The target is competence protein ComK from Bacillaceae.

Target sequence: MNLFIQGHYIITYSLMYMISRYDRYGNPFTQIVETGRTIFINKSPIEVLAYSLRCIGCTLDGAIESSKWMLKMEKMVPIVANPFQEVVLFPTRSLTHEDSIWFNPYHIRRTSNIKGKTLIILSNLSSLYIPTRISSFNTKIQSVEQLKKMTTEVANGTFTMVLESEKRKEVKKTNTKQKD

Starting binder sequence: MSPEEFERLVQQIEQRHFEEFEKLYEKLEKDDDDDDDEFDQFYEAQVKYFDEIDDLLDEYQDS

Computed backbone of the complex, before any changes:
């Protein structure tokens, strides 16, 4: 009986990172680390993300495909987890690795190179040390910022898809497949 | 144990980990010698933290 372990979690701006944990039987859990608290979910990080997106009318697969398309990336893309609070997360490993750590760059105050690995200082001054080169980690932070910028411009009606407008004019059946 | 005690114990573990990392980081700033022992100390402190969290989680689930 897991009185403090929750079954679901909706991702908000308070999330600093989430990481896989496993009990002694190998069952997956997600440790959700917010600025002021830690929460445990009896689902994997991918399942947490999928549930949170479904609650706002999206799918995880759709969010992944959108990010790949917008950023012209093939792997390990950042995901818009909550567009209403502008929460975009990125993984440290591929989505198929259950050991991936999902970060919210809003809460990353500083990254430091220590012996070829990355020390991360978070907004509540806690830290996390990961075996990833700092250049690779910072590149992912930059991709999140690019994705946030593009999605914000679309939401405000200022992004006209000029980069893709020529190709999109050939496919002018709008709302046909996504209409109720 | 109660959900409130579990939360408090998690916070205690996080506070000790924060203090241990601060000490390790201060040592790194004072010493210009970048050897592998300093990396091992950060890594082992983090493993200890996650091990304590896992043990507490197992204990809570068993109660």
């Amino acid at each position: 009986m897991n009185l403090f372990i929750q079954g679901h979690y909706i991702i908000t701006y308070s999330l600093m990172y989430m990481i896989s944990r496993y009990d002694r039987y190998g069952n997956p859990f997600t440790q959700i680390v917010e600025t002021g608290r830690t929460i445990f979910i009896n689902k994997s990080p991918i399942e947490v993300l999928a549930y949170s997106l479904r609650c706002i009318g999206c799918t995880l697969d759709g969010a992944i495909e959108s990010s790949k398309w917008m950023l012209k990336m093939e792997k390990m893309v950042p995901i818009v987890a909550n567009p209403f609070q502008e929460v975009v997360l990125f993984p440290t490993r591929s989505l198929t690795h259950e050991d991936s750590i999902w970060f919210n760059p809003y809460h990353i105050r500083r990254t430091s190179n220590i012996k070829g690995k990355t020390l991360i200082i978070l907004s509540n001054l806690s830290s996390l040390y990961i075996p990833t080169r700092i250049s690779s980690f910072n590149t992912k932070i930059q991709s999140v910022e690019q994705l946030k910028k593009m999605t914000t411009e679309v939401a405000n009606g200022t992004f006209t898809m000029v980069l893709e407008s020529e190709k999109r004019k050939e496919v002018k059946k709008t709302n046909t497949k996504q209409k109720d | 144990m109660s959900p409130e005690e579990f939360e408090r114990l998690v916070q205690q573990i996080e506070q000790r980990h924060f203090e241990e990392f601060e000490k390790l980081y201060e040592k790194l700033e004072k010493d210009d010698d970048d050897d592998d022992d300093e990396f091992d100390q950060f890594y082992e402190a983090q493993v200890k933290y996650f091990d304590e969290i896992d043990d507490l989680l197992d204990e809570y689930q068993d109660s």

All structures and binding effects described here are computed predictions, not measurements.

What happens with p.Phe21Leu + p.Asp34Tyr + p.Asp36Asn? The candidate is expected to bind about as well as its parent, the starting design, which stays. In helix 1, Phe21 lies against target Leu119, Ser127 and Tyr129, while the smaller leucine reaches only Ser127. Loop residue 34 trades a backbone hydrogen bond with target Lys115 for packing against it, and residue 36 loses a faint touch there.

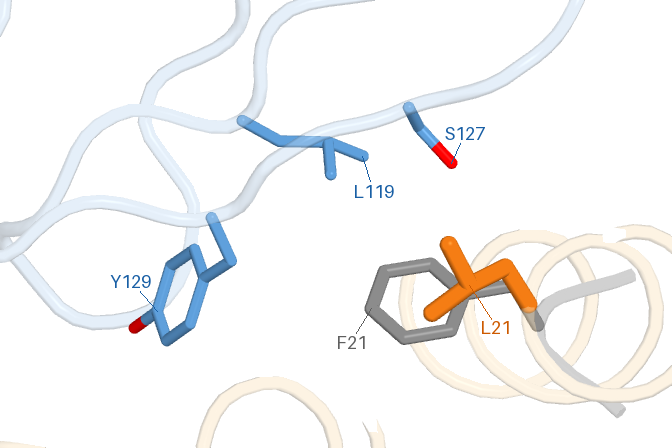
The p.Phe21Leu swap near target Leu119, Ser127 and Tyr129, with the old side chain gray, the new one orange and target residues blue. Throughout, dashed lines are the polar contacts of just the one model drawn; a bond that most other predictions lack is treated as absent in the text.

How does p.Phe6Tyr fare? The calculation disfavors it, so it is dropped. Phe6, early in helix 1, rests on target Phe4 and Phe40. The tyrosine version cannot be placed reliably, but an added hydroxyl may be unwelcome among these nonpolar rings.

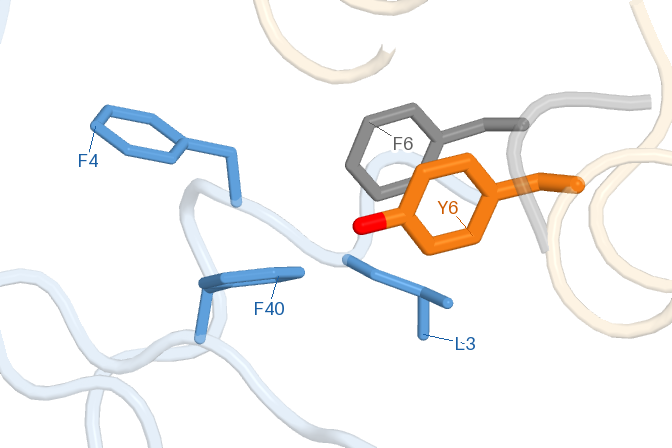
The p.Phe6Tyr swap beside target Leu3, Phe4 and Phe40.

What does p.Gln46Tyr do in helix 2? This candidate is expected to be a weaker binder and is set aside. Gln46 packs against target Tyr129 and hydrogen-bonds to its backbone. No dependable binding arrangement emerges with tyrosine, whose rigid ring probably cannot reproduce the amide's bond.

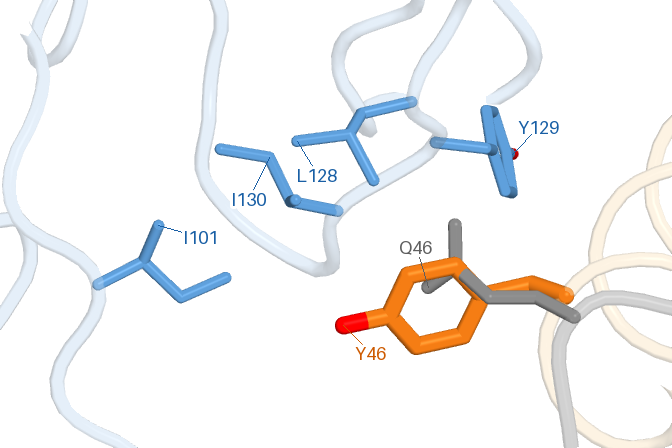
The p.Gln46Tyr swap with target Leu128, Tyr129 and Ile130.

What about p.Phe21Leu alone? Predicted binding is essentially unchanged, and the parent stays. Leucine meets target Ser126 instead of Leu119, Ser127 and Tyr129. Other helix 1 contacts fall away, while binder Asp36 and Phe39 gain packing on target Lys115 and Ile114, respectively, perhaps in compensation.

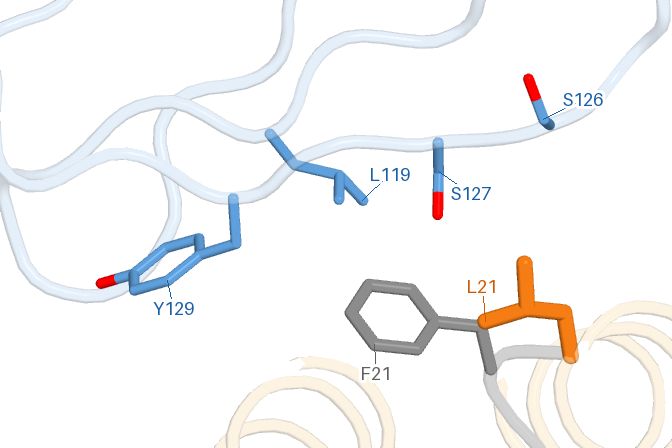
The p.Phe21Leu swap with target Leu119, Ser126, Ser127 and Tyr129.

How does p.Gln46Trp compare with the parent? It is disfavored by the calculation and discarded, with its placement on the target uncertain. Both aromatic replacements suggest that glutamine's slim shape and hydrogen bond to the backbone of target Tyr129 matter more than extra surface.

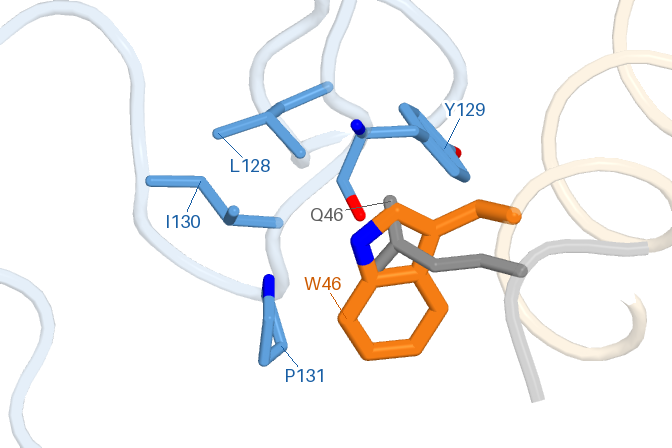
The p.Gln46Trp swap near target Leu128, Tyr129 and Pro131.

What follows from p.Gln61Lys, at the end of helix 2? The candidate is expected to be a stronger binder and becomes the parent. Glutamine packs on target Ile5 and Phe29, whereas lysine lies against Phe4 and forms a salt bridge with Asp23. That charge pair plausibly helps, as may new packing of binder Leu57 on target Phe4 and Phe29.

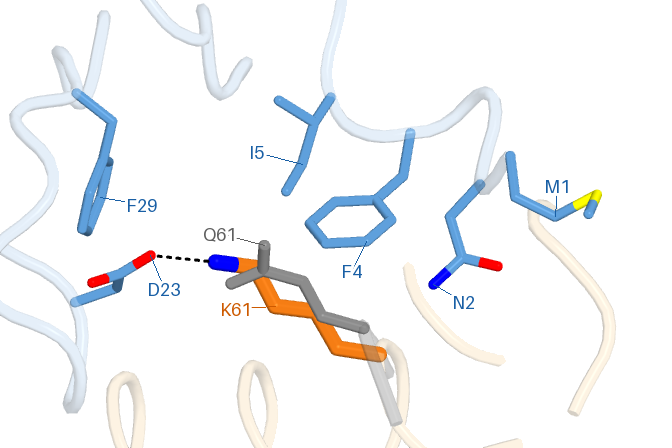
The p.Gln61Lys swap among target Phe4, Ile5, Asp23 and Phe29.

What is the effect of p.Phe6Leu + p.Ile53Val + p.Tyr60Leu? A much weaker binder is expected, with no trustworthy fit to the target, and the parent stays. Originally, Phe6 covers target Phe4 and Phe40, Ile53 meets Phe40, and Tyr60 meets Asn2 and Phe4. Shrinking all three may leave this aromatic patch poorly covered, though no single swap can be blamed.

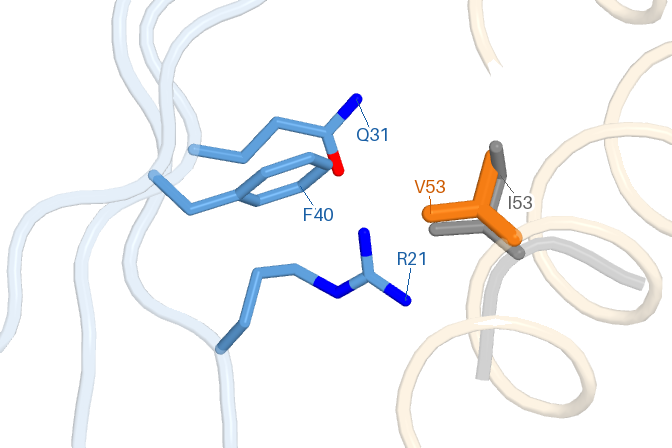
The p.Ile53Val swap near target Arg21, Gln31 and Phe40.

Where does p.Phe39Ile + p.Tyr43Ile + p.Phe50Gln lead? The calculation strongly disfavors this helix 2 candidate, which has no reliable placement and is dropped. In the parent, Phe39 packs on target Lys115 and Tyr129, Tyr43 grazes Tyr129, and Phe50 lies on Ile19 and Arg21. Polar glutamine may cover Ile19 poorly, but its effect cannot be separated from the others.

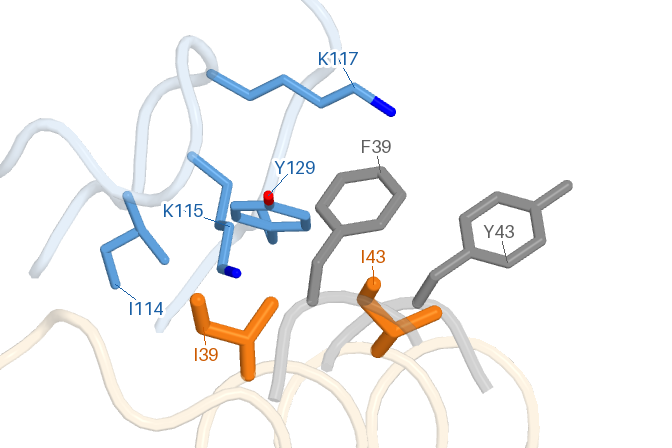
The p.Phe39Ile + p.Tyr43Ile swaps near target Ile114, Lys115 and Tyr129.

What comes of p.Asp35Glu, at the start of helix 2? It is favored by the calculation and carried forward. Aspartate only brushes target Lys115, and glutamate makes no lasting contact, so the interface does not explain the gain. Glutamate's greater tendency to form helices is one possibility.

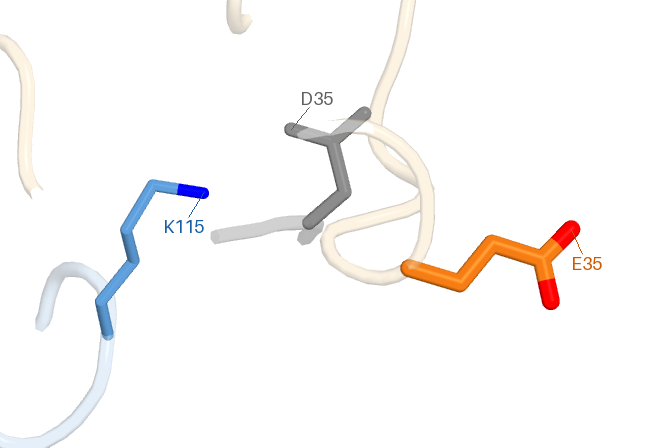
The p.Asp35Glu swap near target Lys115.

How does p.Lys61His turn out? Weaker binding is expected, so lysine stays. In this parent it packs on target Ile5 and pairs with Asp23, while histidine only skims Ile5 and Arg24. A shorter, mostly uncharged side chain seems ill suited to reaching the charges here.

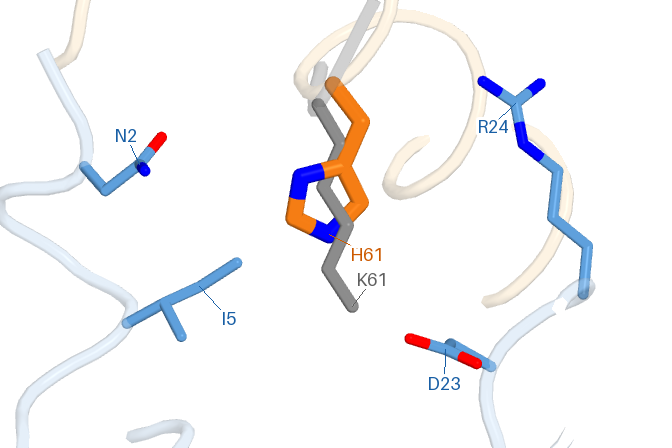
The p.Lys61His swap with target Ile5, Asp23 and Arg24.

What changes with p.Tyr25Ile in helix 1? The calculation has no real preference, and the parent keeps its tyrosine. Isoleucine preserves the packing on target Leu119 but cannot hydrogen-bond to Arg110. That bond may be dispensable, or offset by new packing of binder Phe39 on target Lys117 and binder Lys61 on target Phe4.

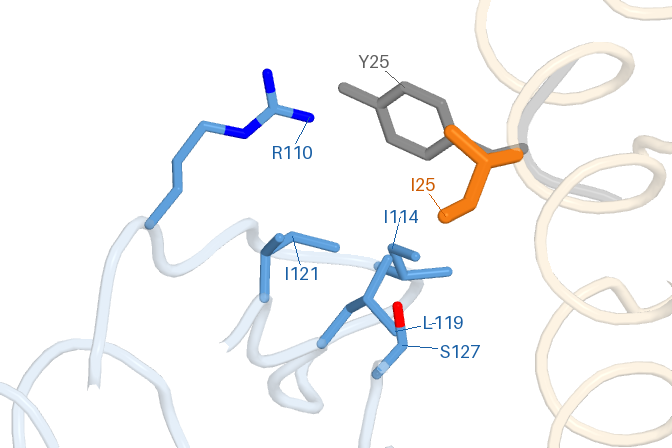
The p.Tyr25Ile swap near target Arg110, Leu119 and Ile121.

What results from p.Phe21Ile + p.Phe42His + p.Tyr60Trp? The candidate is expected to be a weaker binder and is not kept. Residue 21 loses target Leu119 and only grazes Ser127. Residue 42, in helix 2, keeps target Tyr129 but exchanges packing on Ile114 and Leu119 for a hydrogen bond to Ser127. Trp60 adds target Asn2 to its Ile5 contact. The lost hydrophobic cover may outweigh these additions.

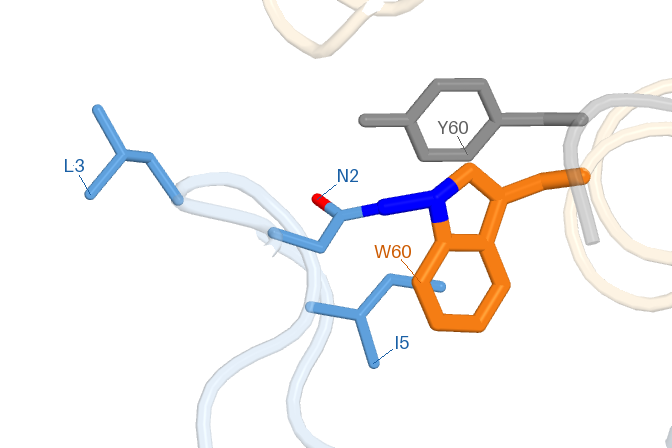
The p.Tyr60Trp swap beside target Asn2, Leu3 and Ile5.

How does the calculation treat p.Glu14Ile + p.Phe50Trp + p.Ile53Val? It strongly disfavors the set, finding no convincing bound arrangement, and the parent remains. Isoleucine cannot make Glu14's hydrogen bond to target Thr38. Tryptophan may crowd target Ile19 and Arg21, where Phe50 sits, and valine may fall short of target Phe40. Any of these could contribute.

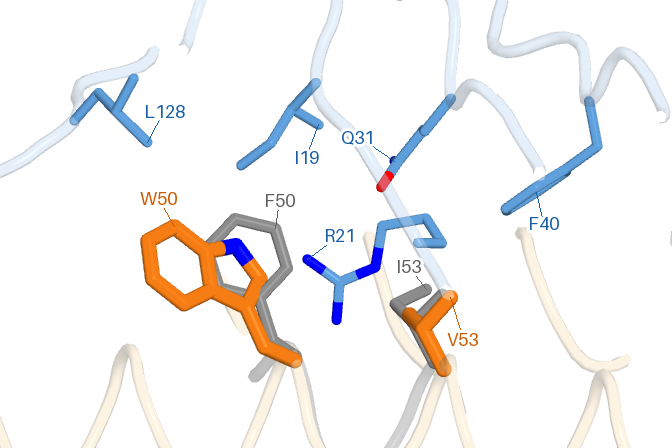
The p.Phe50Trp + p.Ile53Val swaps with target Ile19, Arg21 and Phe40.

What about p.Glu14Ser + p.Ile53Met + p.Tyr60Asn? This candidate is expected to be a weaker binder and is left behind. Short Ser14 loses the hydrogen bond to target Thr38, and flexible Met53 replaces packing on target Phe40 with glancing contacts. Residue 60 shifts from target Ile5 to Phe4. A looser fit around Thr38 and Phe40 is a possible cause.

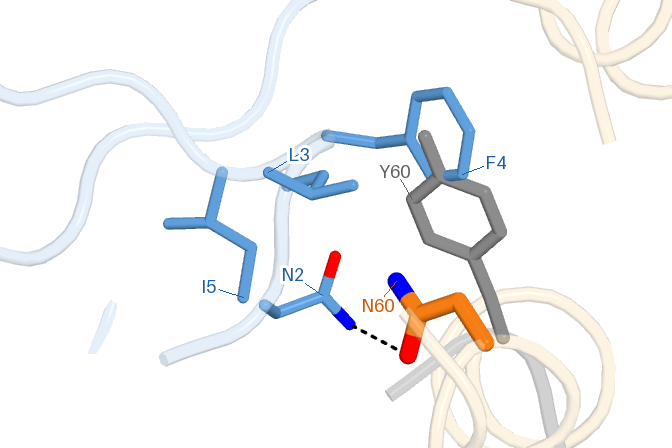
The p.Tyr60Asn swap near target Asn2, Phe4 and Ile5.

What does p.Phe18Ile do in helix 1? The calculation favors it, making it the new parent. Isoleucine packs on target Leu125 and Ser126 just as phenylalanine does, and neighboring binder His17 gains a hydrogen bond to the backbone of target Ser127. The smaller side chain may let the helix settle closer to this strand.

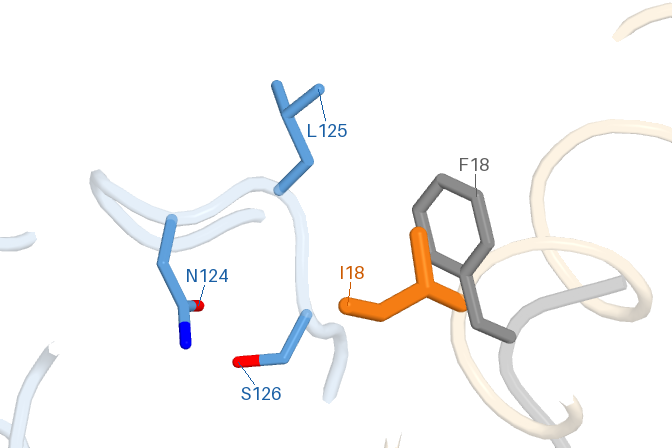
The p.Phe18Ile swap with target Asn124, Leu125 and Ser126.

What happens with p.Glu38Ala + p.Phe39Ala + p.Lys61Glu? The candidate is expected to be a stronger binder and is adopted. Ala38 lightly touches target Ile114, where glutamate had no stable contact. Ala39 packs on target Lys115 and Tyr129, whereas Phe39 in this parent only brushes Lys115. Residue 61 trades packing on target Phe4 for a salt bridge with Arg24.

Elsewhere, binder Tyr25 bonds to target Arg110 and packs on Ile121, and binder Glu35 bonds to the backbone of target Lys115. Small, helix-friendly alanines may allow a closer approach, but the three swaps share the credit.

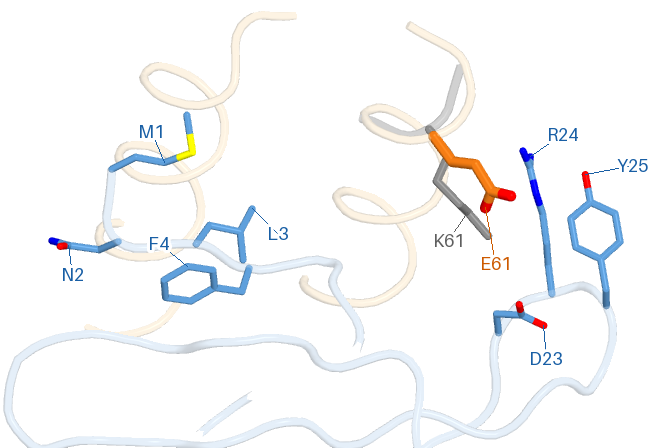
The p.Lys61Glu swap near target Phe4, Asp23 and Arg24.

This candidate is the best overall, with a confidently modelled interface and much stronger predicted binding than the start. It carries p.Phe18Ile + p.Asp35Glu + p.Glu38Ala + p.Phe39Ala + p.Gln61Glu.

Final binder sequence: MSPEEFERLVQQIEQRHIEEFEKLYEKLEKDDDDEDDAADQFYEAQVKYFDEIDDLLDEYEDS

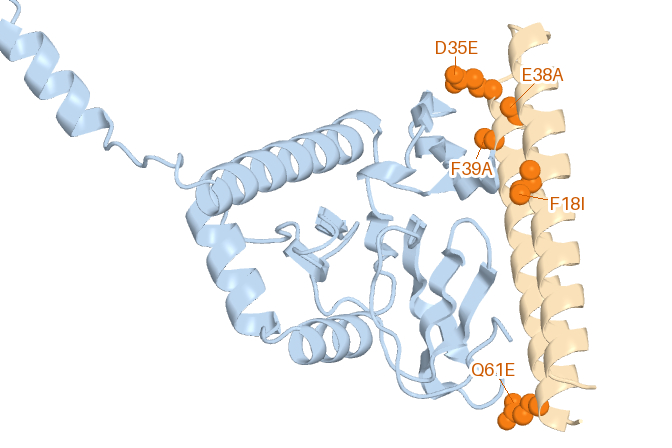
The final complex, with the target pale blue, the binder pale orange and side chains that differ from the start as orange spheres.

For ComK, the predictions favor two helices that lay hydrophobic side chains across its strands. Binder Phe6, Ile53 and Leu57 cover target Phe40, binder Phe50 covers target Ile19 and Leu128, and binder Phe42 spans target Ile114, Leu119 and Tyr129. Compact residues suit other places: isoleucine at binder position 18 and, as part of a combined change, alanine at 38 and 39. Positions 21 and 25 tolerate leucine and isoleucine, respectively.

The favored design also hydrogen-bonds to the target backbone, through Gln46 at target Tyr129 and His17 at target Ser127, while its Glu14 bonds to target Thr38. Its acidic Asp54 pairs with target Arg21, and its Asp58, Glu61 and Asp62 pair with target Arg24. Binder position 61 appears to suit a long charged side chain, with partners available for either sign.

The predictions argue against tyrosine at binder position 6, large aromatics at 46 and histidine at 61. From combined swaps only, they also caution against shrinking the side chains around target Phe40, replacing binder Phe42 or Phe50, and giving up binder Glu14's hydrogen bond.